# Substitutions in a minibinder against a Copia-like N-terminal domain protein

The target was a retrotransposon Copia-like N-terminal domain-containing protein from Magnoliopsida.

Target sequence: MASSSSFSSSSPHYPHPSTLVVANFVTLKLTEANYFLWRKQILCLLESQGLVGFIDGTTPAPAETATTVANDANEGVTNPDYLLWKKSDLLVKGWILGSLSEQVLETVVDRGESTTARDIWECLVSEDYIGITYNNGSGA

Starting binder sequence: SEAEERKLQLIWGAKQRGKRLALKYKHKSKKLVEQIIEGIEELKEIARSPELPYMSEDEVKRRIAAIRARVARRVAEFERRAAQ

Backbone model:
Amino acid sequence: MASSSSFSSSSPHYPHPSTLVVANFVTLKLTEANYFLWRKQILCLLESQGLVGFIDGTTPAPAETATTVANDANEGVTNPDYLLWKKSDLLVKGWILGSLSEQVLETVVDRGESTTARDIWECLVSEDYIGITYNNGSGA
Amino acid sequence: SEAEERKLQLIWGAKQRGKRLALKYKHKSKKLVEQIIEGIEELKEIARSPELPYMSEDEVKRRIAAIRARVARRVAEFERRAAQ
Repeated sequence: MASSSSFSSSSPHYPHPSTLVVANFVTLKLTEANYFLWRKQILCLLESQGLVGFIDGTTPAPAETATTVANDANEGVTNPDYLLWKKSDLLVKGWILGSLSEQVLETVVDRGESTTARDIWECLVSEDYIGITYNNGSGA
Repeated sequence: SEAEERKLQLIWGAKQRGKRLALKYKHKSKKLVEQIIEGIEELKEIARSPELPYMSEDEVKRRIAAIRARVARRVAEFERRAAQ
């Protein structure tokens, strides 16, 4: 059955813009003095590209392995939707990290690929993440 | 609103200064780091407070300054002892 309303709206589509010039959207690095201006620019970028779900939780990671097979024969098979999701998550994460001043970047916990764009965002904007950042052995 | 955003901006900046300070001392004094983190938690409480919309920007600055002064005294005490 063909979709009657939107031909792309029902698939697990994860945008990955390839020709975007981020500097046209985000003209400053996040410092102690410009948080709300920076936040507005980042959100505008993400909303314009359909990527805001990566930081607000509405585009969660799919299962890493294909577990939807009825007989469980393929539980060890990598889920291709996860790979597409991860590629877009890394793009958003890279945009956020690249928009931070050195002083702010030093305060962010990033354990490589296991740390998602949402994790980085919450480290910057969420009041509940701060305590973990200050323990010995945390990242940066 | 703009007024609430300005207050939250001040608090966010103060928290970042506290985070950097804690990182500076993270391998030098566990006690000092705990005292810096306490200051950061107080800043968090101001930002979450249901009274924030009724606080003036100057009141927020005064509370931040009080927390910062307390932390600065702890840092100065540590540095004096470390210089002995």

Every structure and every verdict on binding here came from computation, not measurement.

Round 1. Arginine in place of Trp12 and leucine in place of Lys19, both on the binder's first helix, were predicted to be very harmful. Trp12 had rested against target Leu30, Glu32, Tyr35 and Val104 and hydrogen-bonded to the Leu124 backbone, while Lys19 had bonded to the backbone of target Cys123. No reliable pose emerged, but a charged arginine plausibly suited that largely nonpolar patch poorly. The starting design remained the running best.

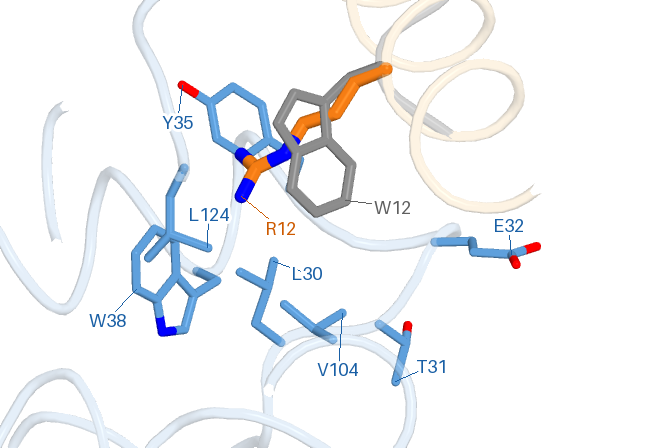
Arginine (orange) in place of Trp12 (gray), laid onto the earlier pose, with target residues including Leu30, Tyr35 and Leu124 in blue. Each close-up shows one of several predicted models, with close polar atoms joined by dashes; a bond that most other predictions lack is treated as absent in the text.

Round 2. With isoleucine in place of Gln9 and arginine in place of Leu23, both on the first helix, the design was expected to be a far weaker binder. Gln9 had hydrogen-bonded to the target backbone at Glu32, Tyr35 and Phe36, and Leu23 had touched target Thr107. The variant could not be placed with confidence. Isoleucine's lack of a side-chain amide offered a likely reason, though the new arginine may have contributed.

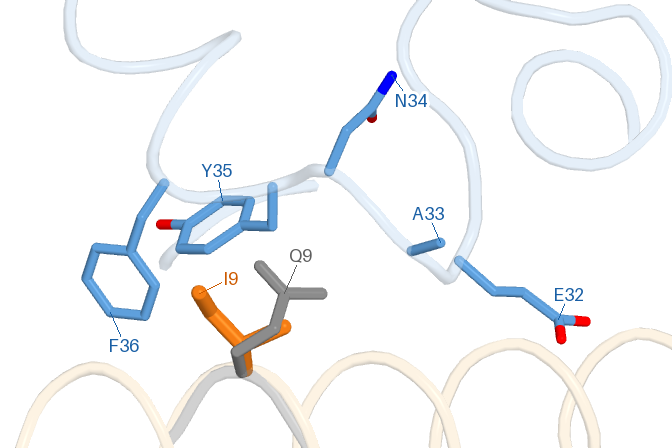
Isoleucine in place of Gln9, laid onto the earlier pose beside target Glu32, Tyr35 and Phe36.

Round 3. Histidine in place of Gln9 and serine in place of Lys19 were predicted to be strongly harmful, and the pose was uncertain. Both new residues can form hydrogen bonds, but histidine probably could not match glutamine's geometry, and serine may have been too short to reach the backbone of target Cys123.

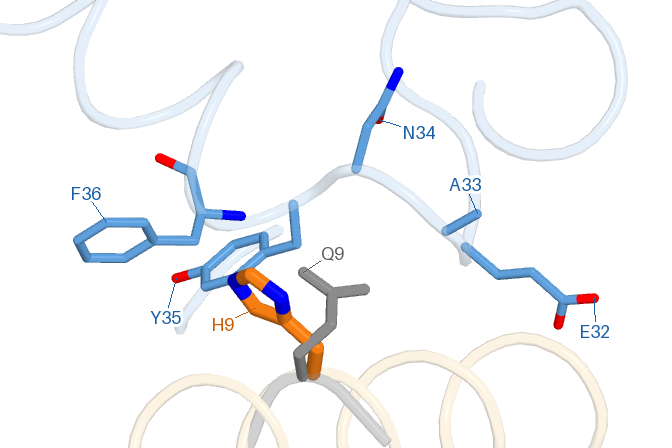
Histidine in place of Gln9, with the target stretch from Glu32 to Phe36.

Round 4. Tyrosine in place of Gln16 and glutamate in place of Ala22, both on the first helix, were predicted to be helpful and gave a new running best. Gln16 had hydrogen-bonded to target Thr107, whereas the tyrosine lay across target Glu32, Val104 and Thr107. Binder position 22 had no lasting contact before or after, so the ring's broader packing seemed the likelier cause, although it was not tested alone. The pose shifted, and binder Lys15 traded its salt bridge with target Glu127 for a hydrogen bond to Ser126. Binder Trp12 left target Val104, and binder Arg20 lost its salt bridge with target Glu32.

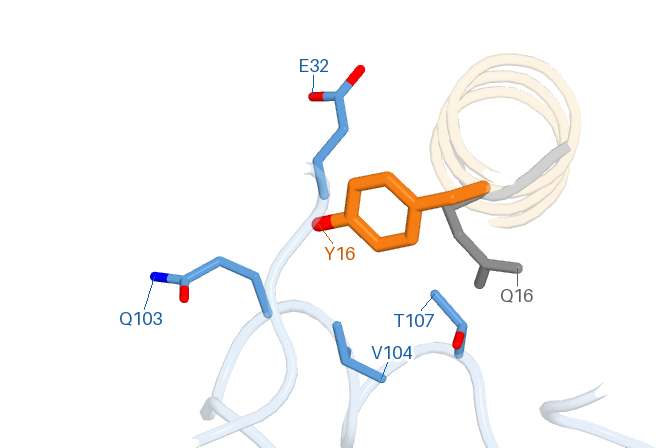
Tyrosine in place of Gln16 near target Glu32, Val104 and Thr107, with the old binder laid onto the new pose.

Round 5. Isoleucine in place of Leu8 and alanine in place of Gly13, both on the first helix, gave what was expected to be a stronger binder, and both were carried forward. Isoleucine kept leucine's contact with target Phe36 and also reached Ile130. Alanine, like glycine, only grazed target Glu32. Wider hydrophobic packing, alanine's greater preference for helices, or both could have accounted for the gain.

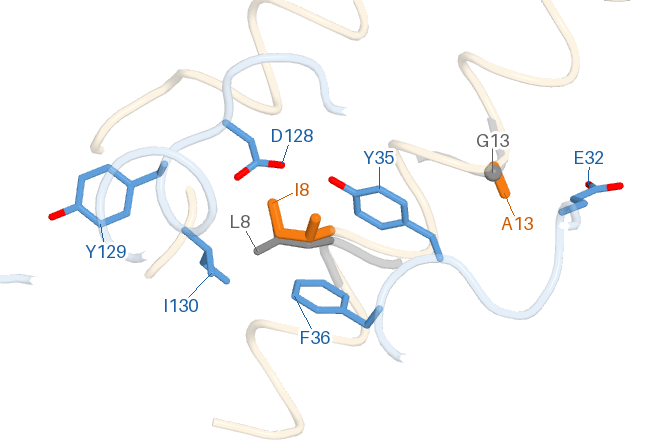
Isoleucine in place of Leu8 and alanine in place of Gly13, with target Glu32, Phe36 and Ile130.

Round 6. Proline in place of Arg20 on the first helix and alanine in place of Pro53 in a loop were predicted to be very harmful. In the running best, Arg20 hydrogen-bonded to the backbone of target Gln103, formed a salt bridge with Glu106 and leaned on Thr107, while Pro53 sat against target Tyr129. The variant had no dependable pose. Proline could not supply arginine's polar contacts and probably distorted the helix too.

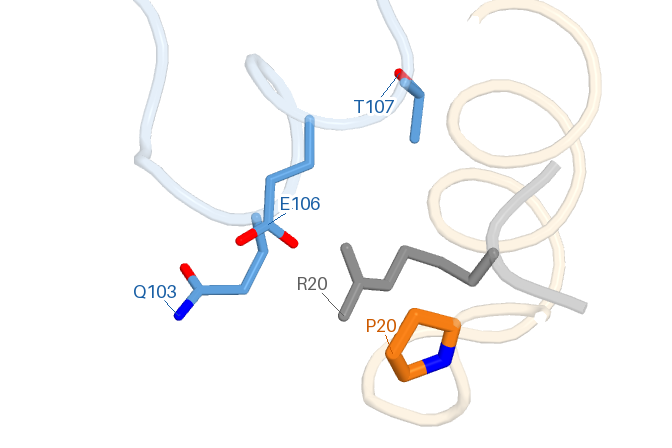
Proline in place of Arg20, laid onto the earlier pose beside target Gln103, Glu106 and Thr107.

Round 7. A design with threonine in place of Ile8 and, on the second helix, asparagine in place of Ala47 was expected to be a much weaker binder. Ala47 had fitted against target Asp128, its backbone hydrogen-bonded to that of Tyr129. With no trustworthy pose, the causes remained guesses: asparagine may have crowded this close approach, and the smaller, polar threonine may have covered target Phe36 and Ile130 poorly.

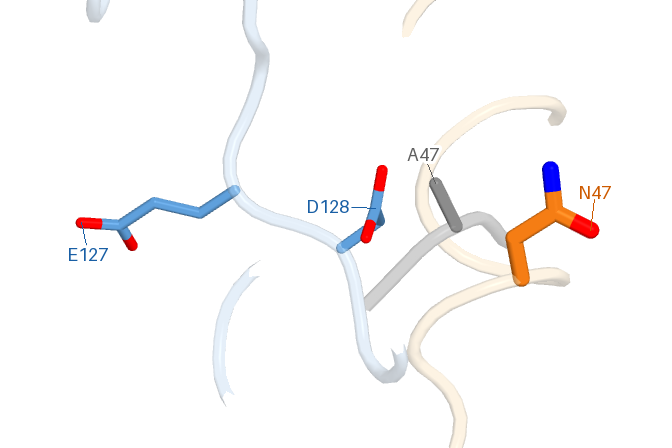
Asparagine in place of Ala47, laid onto the earlier pose beside target Glu127 and Asp128.

Round 8. Leucine in place of Ile8 and leucine in place of Arg20 were predicted to be severely harmful, leaving the pose unresolved. Earlier designs had accommodated Leu8, so suspicion fell mainly on Leu20, which could neither pair with target Glu106 nor bond to the Gln103 backbone. Undoing part of round 5 may have added to the loss.

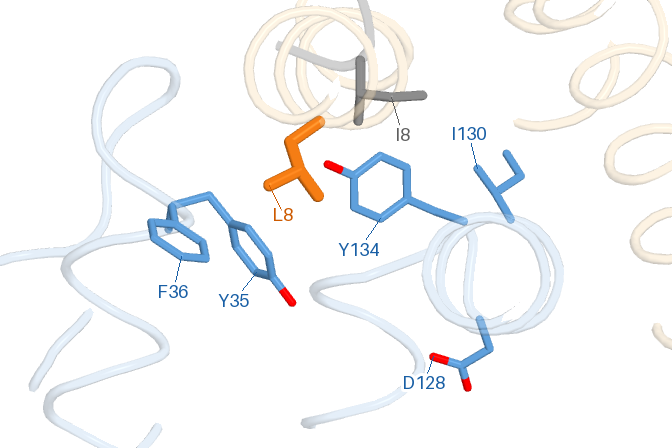
Leucine in place of Ile8, with target Tyr35, Phe36 and Ile130.

Round 9. With glycine in place of Lys15 and phenylalanine in place of Tyr16, both on the first helix, a far weaker binder was expected. Glycine gave up the hydrogen bond to target Ser126 and may have loosened the helix. Phenylalanine kept tyrosine's packing partners and added target Tyr129, but the pose moved, and binder Arg20 lost its polar links to target Gln103 and Glu106. The damage may therefore have spread beyond the substituted positions.

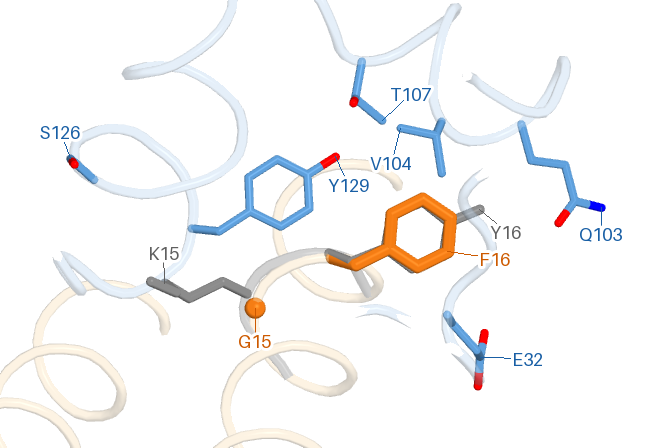
Phenylalanine in place of Tyr16 and glycine in place of Lys15, with target Gln103, Thr107, Ser126 and Tyr129.

Round 10. Arginine in place of Lys15 and glycine in place of Arg20 were predicted to be harmful. Arg15 preserved the hydrogen bond to target Ser126, whereas Gly20 lost hold of target Gln103 and Glu106 and only brushed Thr107, making it the likelier cause. New contacts from binder Ala13 to target Glu32 and from binder Arg48 to target Glu127 did not make up the difference.

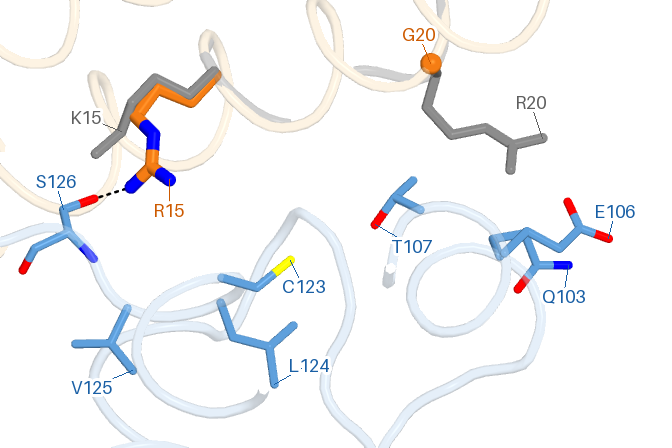
Arginine in place of Lys15 and glycine in place of Arg20, with target Gln103, Glu106 and Ser126.

Round 11. Tyrosine in place of Trp12 and phenylalanine in place of Tyr16 yielded a design expected to be a much weaker binder. Tyr12 still met target Leu30, Glu32 and Tyr35, but lost Thr31 and the hydrogen bond to the Leu124 backbone. Phe16 no longer reached target Thr107. Binder Arg20 also lost that residue and its bond to target Gln103, and binder Leu23 parted from target Glu106. Simply keeping both positions aromatic was apparently not enough.

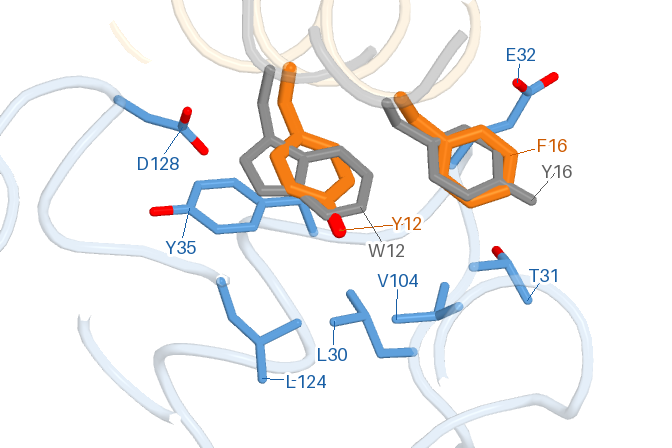
Tyrosine in place of Trp12 and phenylalanine in place of Tyr16, with target Leu30, Tyr35, Val104 and Leu124.

Round 12. Tyrosine in place of Glu5 and lysine in place of Arg20, both on the first helix, were predicted to be harmful. Tyr5 kept contact with target Phe36 and added Ile130, but sacrificed the salt bridge to Lys40. Lys20, although still positive, only skimmed target Thr107 and reproduced none of arginine's polar contacts. This suggested that arginine's reach and branched hydrogen-bonding group mattered beyond its charge.

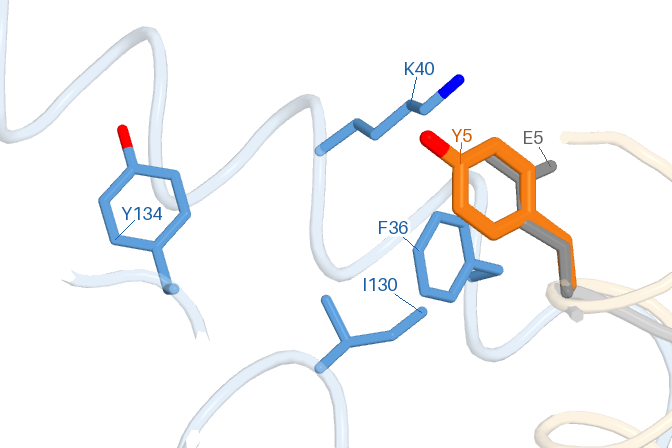
Tyrosine in place of Glu5, with target Phe36, Lys40 and Ile130.

Round 13. Arginine in place of Trp12 and phenylalanine in place of Tyr16 were predicted to be very harmful. As in round 1, a design carrying Arg12 found no convincing pose. That pointed to a need for tryptophan's broad ring against target Leu30 and Tyr35, although neither round changed it alone.

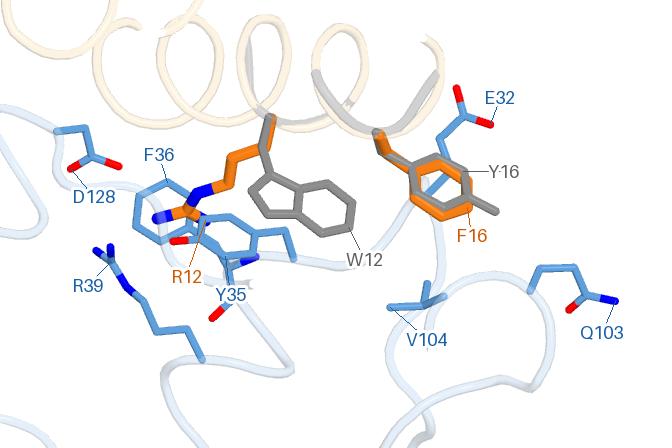
Arginine in place of Trp12 and phenylalanine in place of Tyr16, laid onto the earlier pose near target Glu32, Tyr35 and Val104.

Round 14. With lysine in place of Arg48 on the second helix and threonine in place of Ser49 in the adjoining loop, the design was expected to be a stronger binder and became the running best. Arg48 had made only glancing contact with target Glu127, Asp128 and Tyr129, whereas lysine settled against Glu127, where a positive side chain is plausibly welcome. Thr49, like serine, hardly met target Tyr129, and binder Ala13 now rested on target Glu32. These modest changes only partly explained the gain.

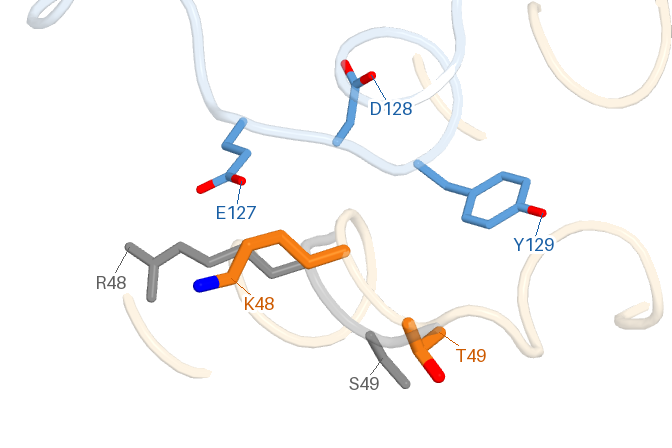
Lysine in place of Arg48 and threonine in place of Ser49, with target Glu127, Asp128 and Tyr129.

Round 15. Tyrosine in place of Arg17 on the first helix and arginine in place of Pro53 in the loop were predicted to be harmful. Arg17 had formed a salt bridge with target Glu32, but tyrosine found no stable partner, and binder Ala13 also lost that glutamate. Arg53 still lay against target Tyr129, now joined by binder Glu4, Ile8 and Leu52. The lost charge pair probably outweighed this extra packing.

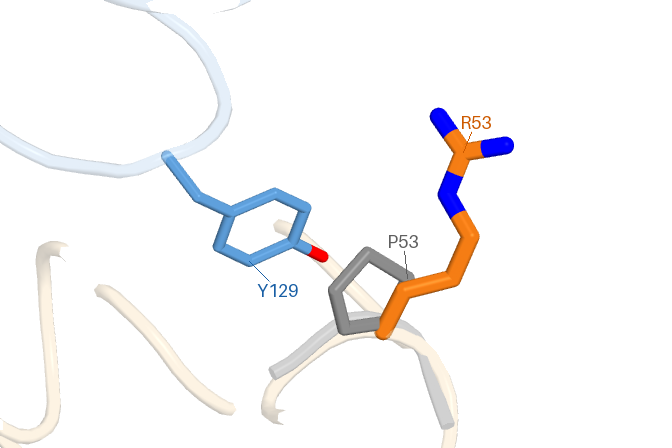
Arginine in place of Pro53, with target Tyr129.

Round 16. Arginine in place of Glu4 on the first helix and arginine in place of Pro50 in the loop gave what was expected to be a weaker binder. Glu4 had lain against target Ile130, while Arg4 only grazed Ile132. Arg50 lost proline's faint contact with target Tyr129, which also lost its backbone hydrogen bond with binder Ala47 and its packing with binder Pro53. The pair seemed to loosen the hold on this part of the target.

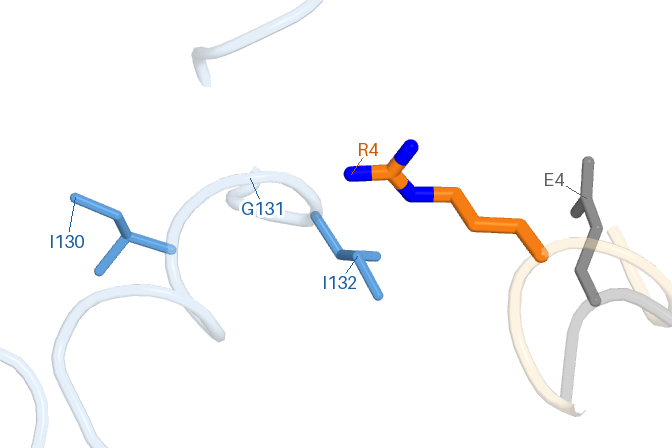
Arginine in place of Glu4, with target Ile130, Gly131 and Ile132.

The best design overall came from round 14 and was expected to be a far stronger binder than the start, with a confidently modelled interface. It carried Ile8, Ala13, Tyr16, Glu22, Lys48 and Thr49.

Final binder sequence: SEAEERKIQLIWAAKYRGKRLELKYKHKSKKLVEQIIEGIEELKEIAKTPELPYMSEDEVKRRIAAIRARVARRVAEFERRAAQ

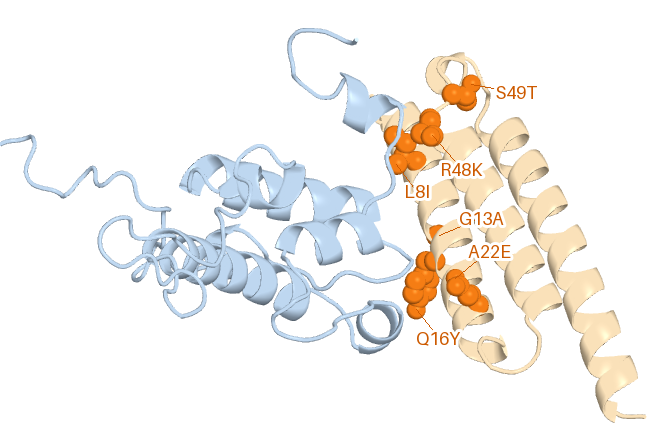
The whole final complex, with the target pale blue, the binder pale orange and the side chains that differ from the start as orange spheres.

Because substitutions came in pairs, the preferences at single positions remained inferences. The predictions favored an interface carried by the binder's first helix, with hydrophobic Ile8 against target Phe36 and Ile130, Trp12 against target Leu30 and Tyr35, a small Ala13, and Tyr16 across target Glu32, Val104 and Thr107.

They also favored side chains able to hydrogen-bond to the target's backbone, namely binder Gln9, Trp12, Lys19 and Arg20, and a long donor at position 15 for target Ser126. The preferred charge pairs joined binder Glu5, Arg17 and Arg20 to target Lys40, Glu32 and Glu106, respectively. Beyond that helix, the binder's small Ala47, Lys48 and Pro53 held the target from Glu127 to Tyr129.

The predictions argued against putting proline or glycine in the first helix, trading salt bridges for aromatic bulk, and assuming that a similar residue could stand in for Trp12, Tyr16 or Arg20.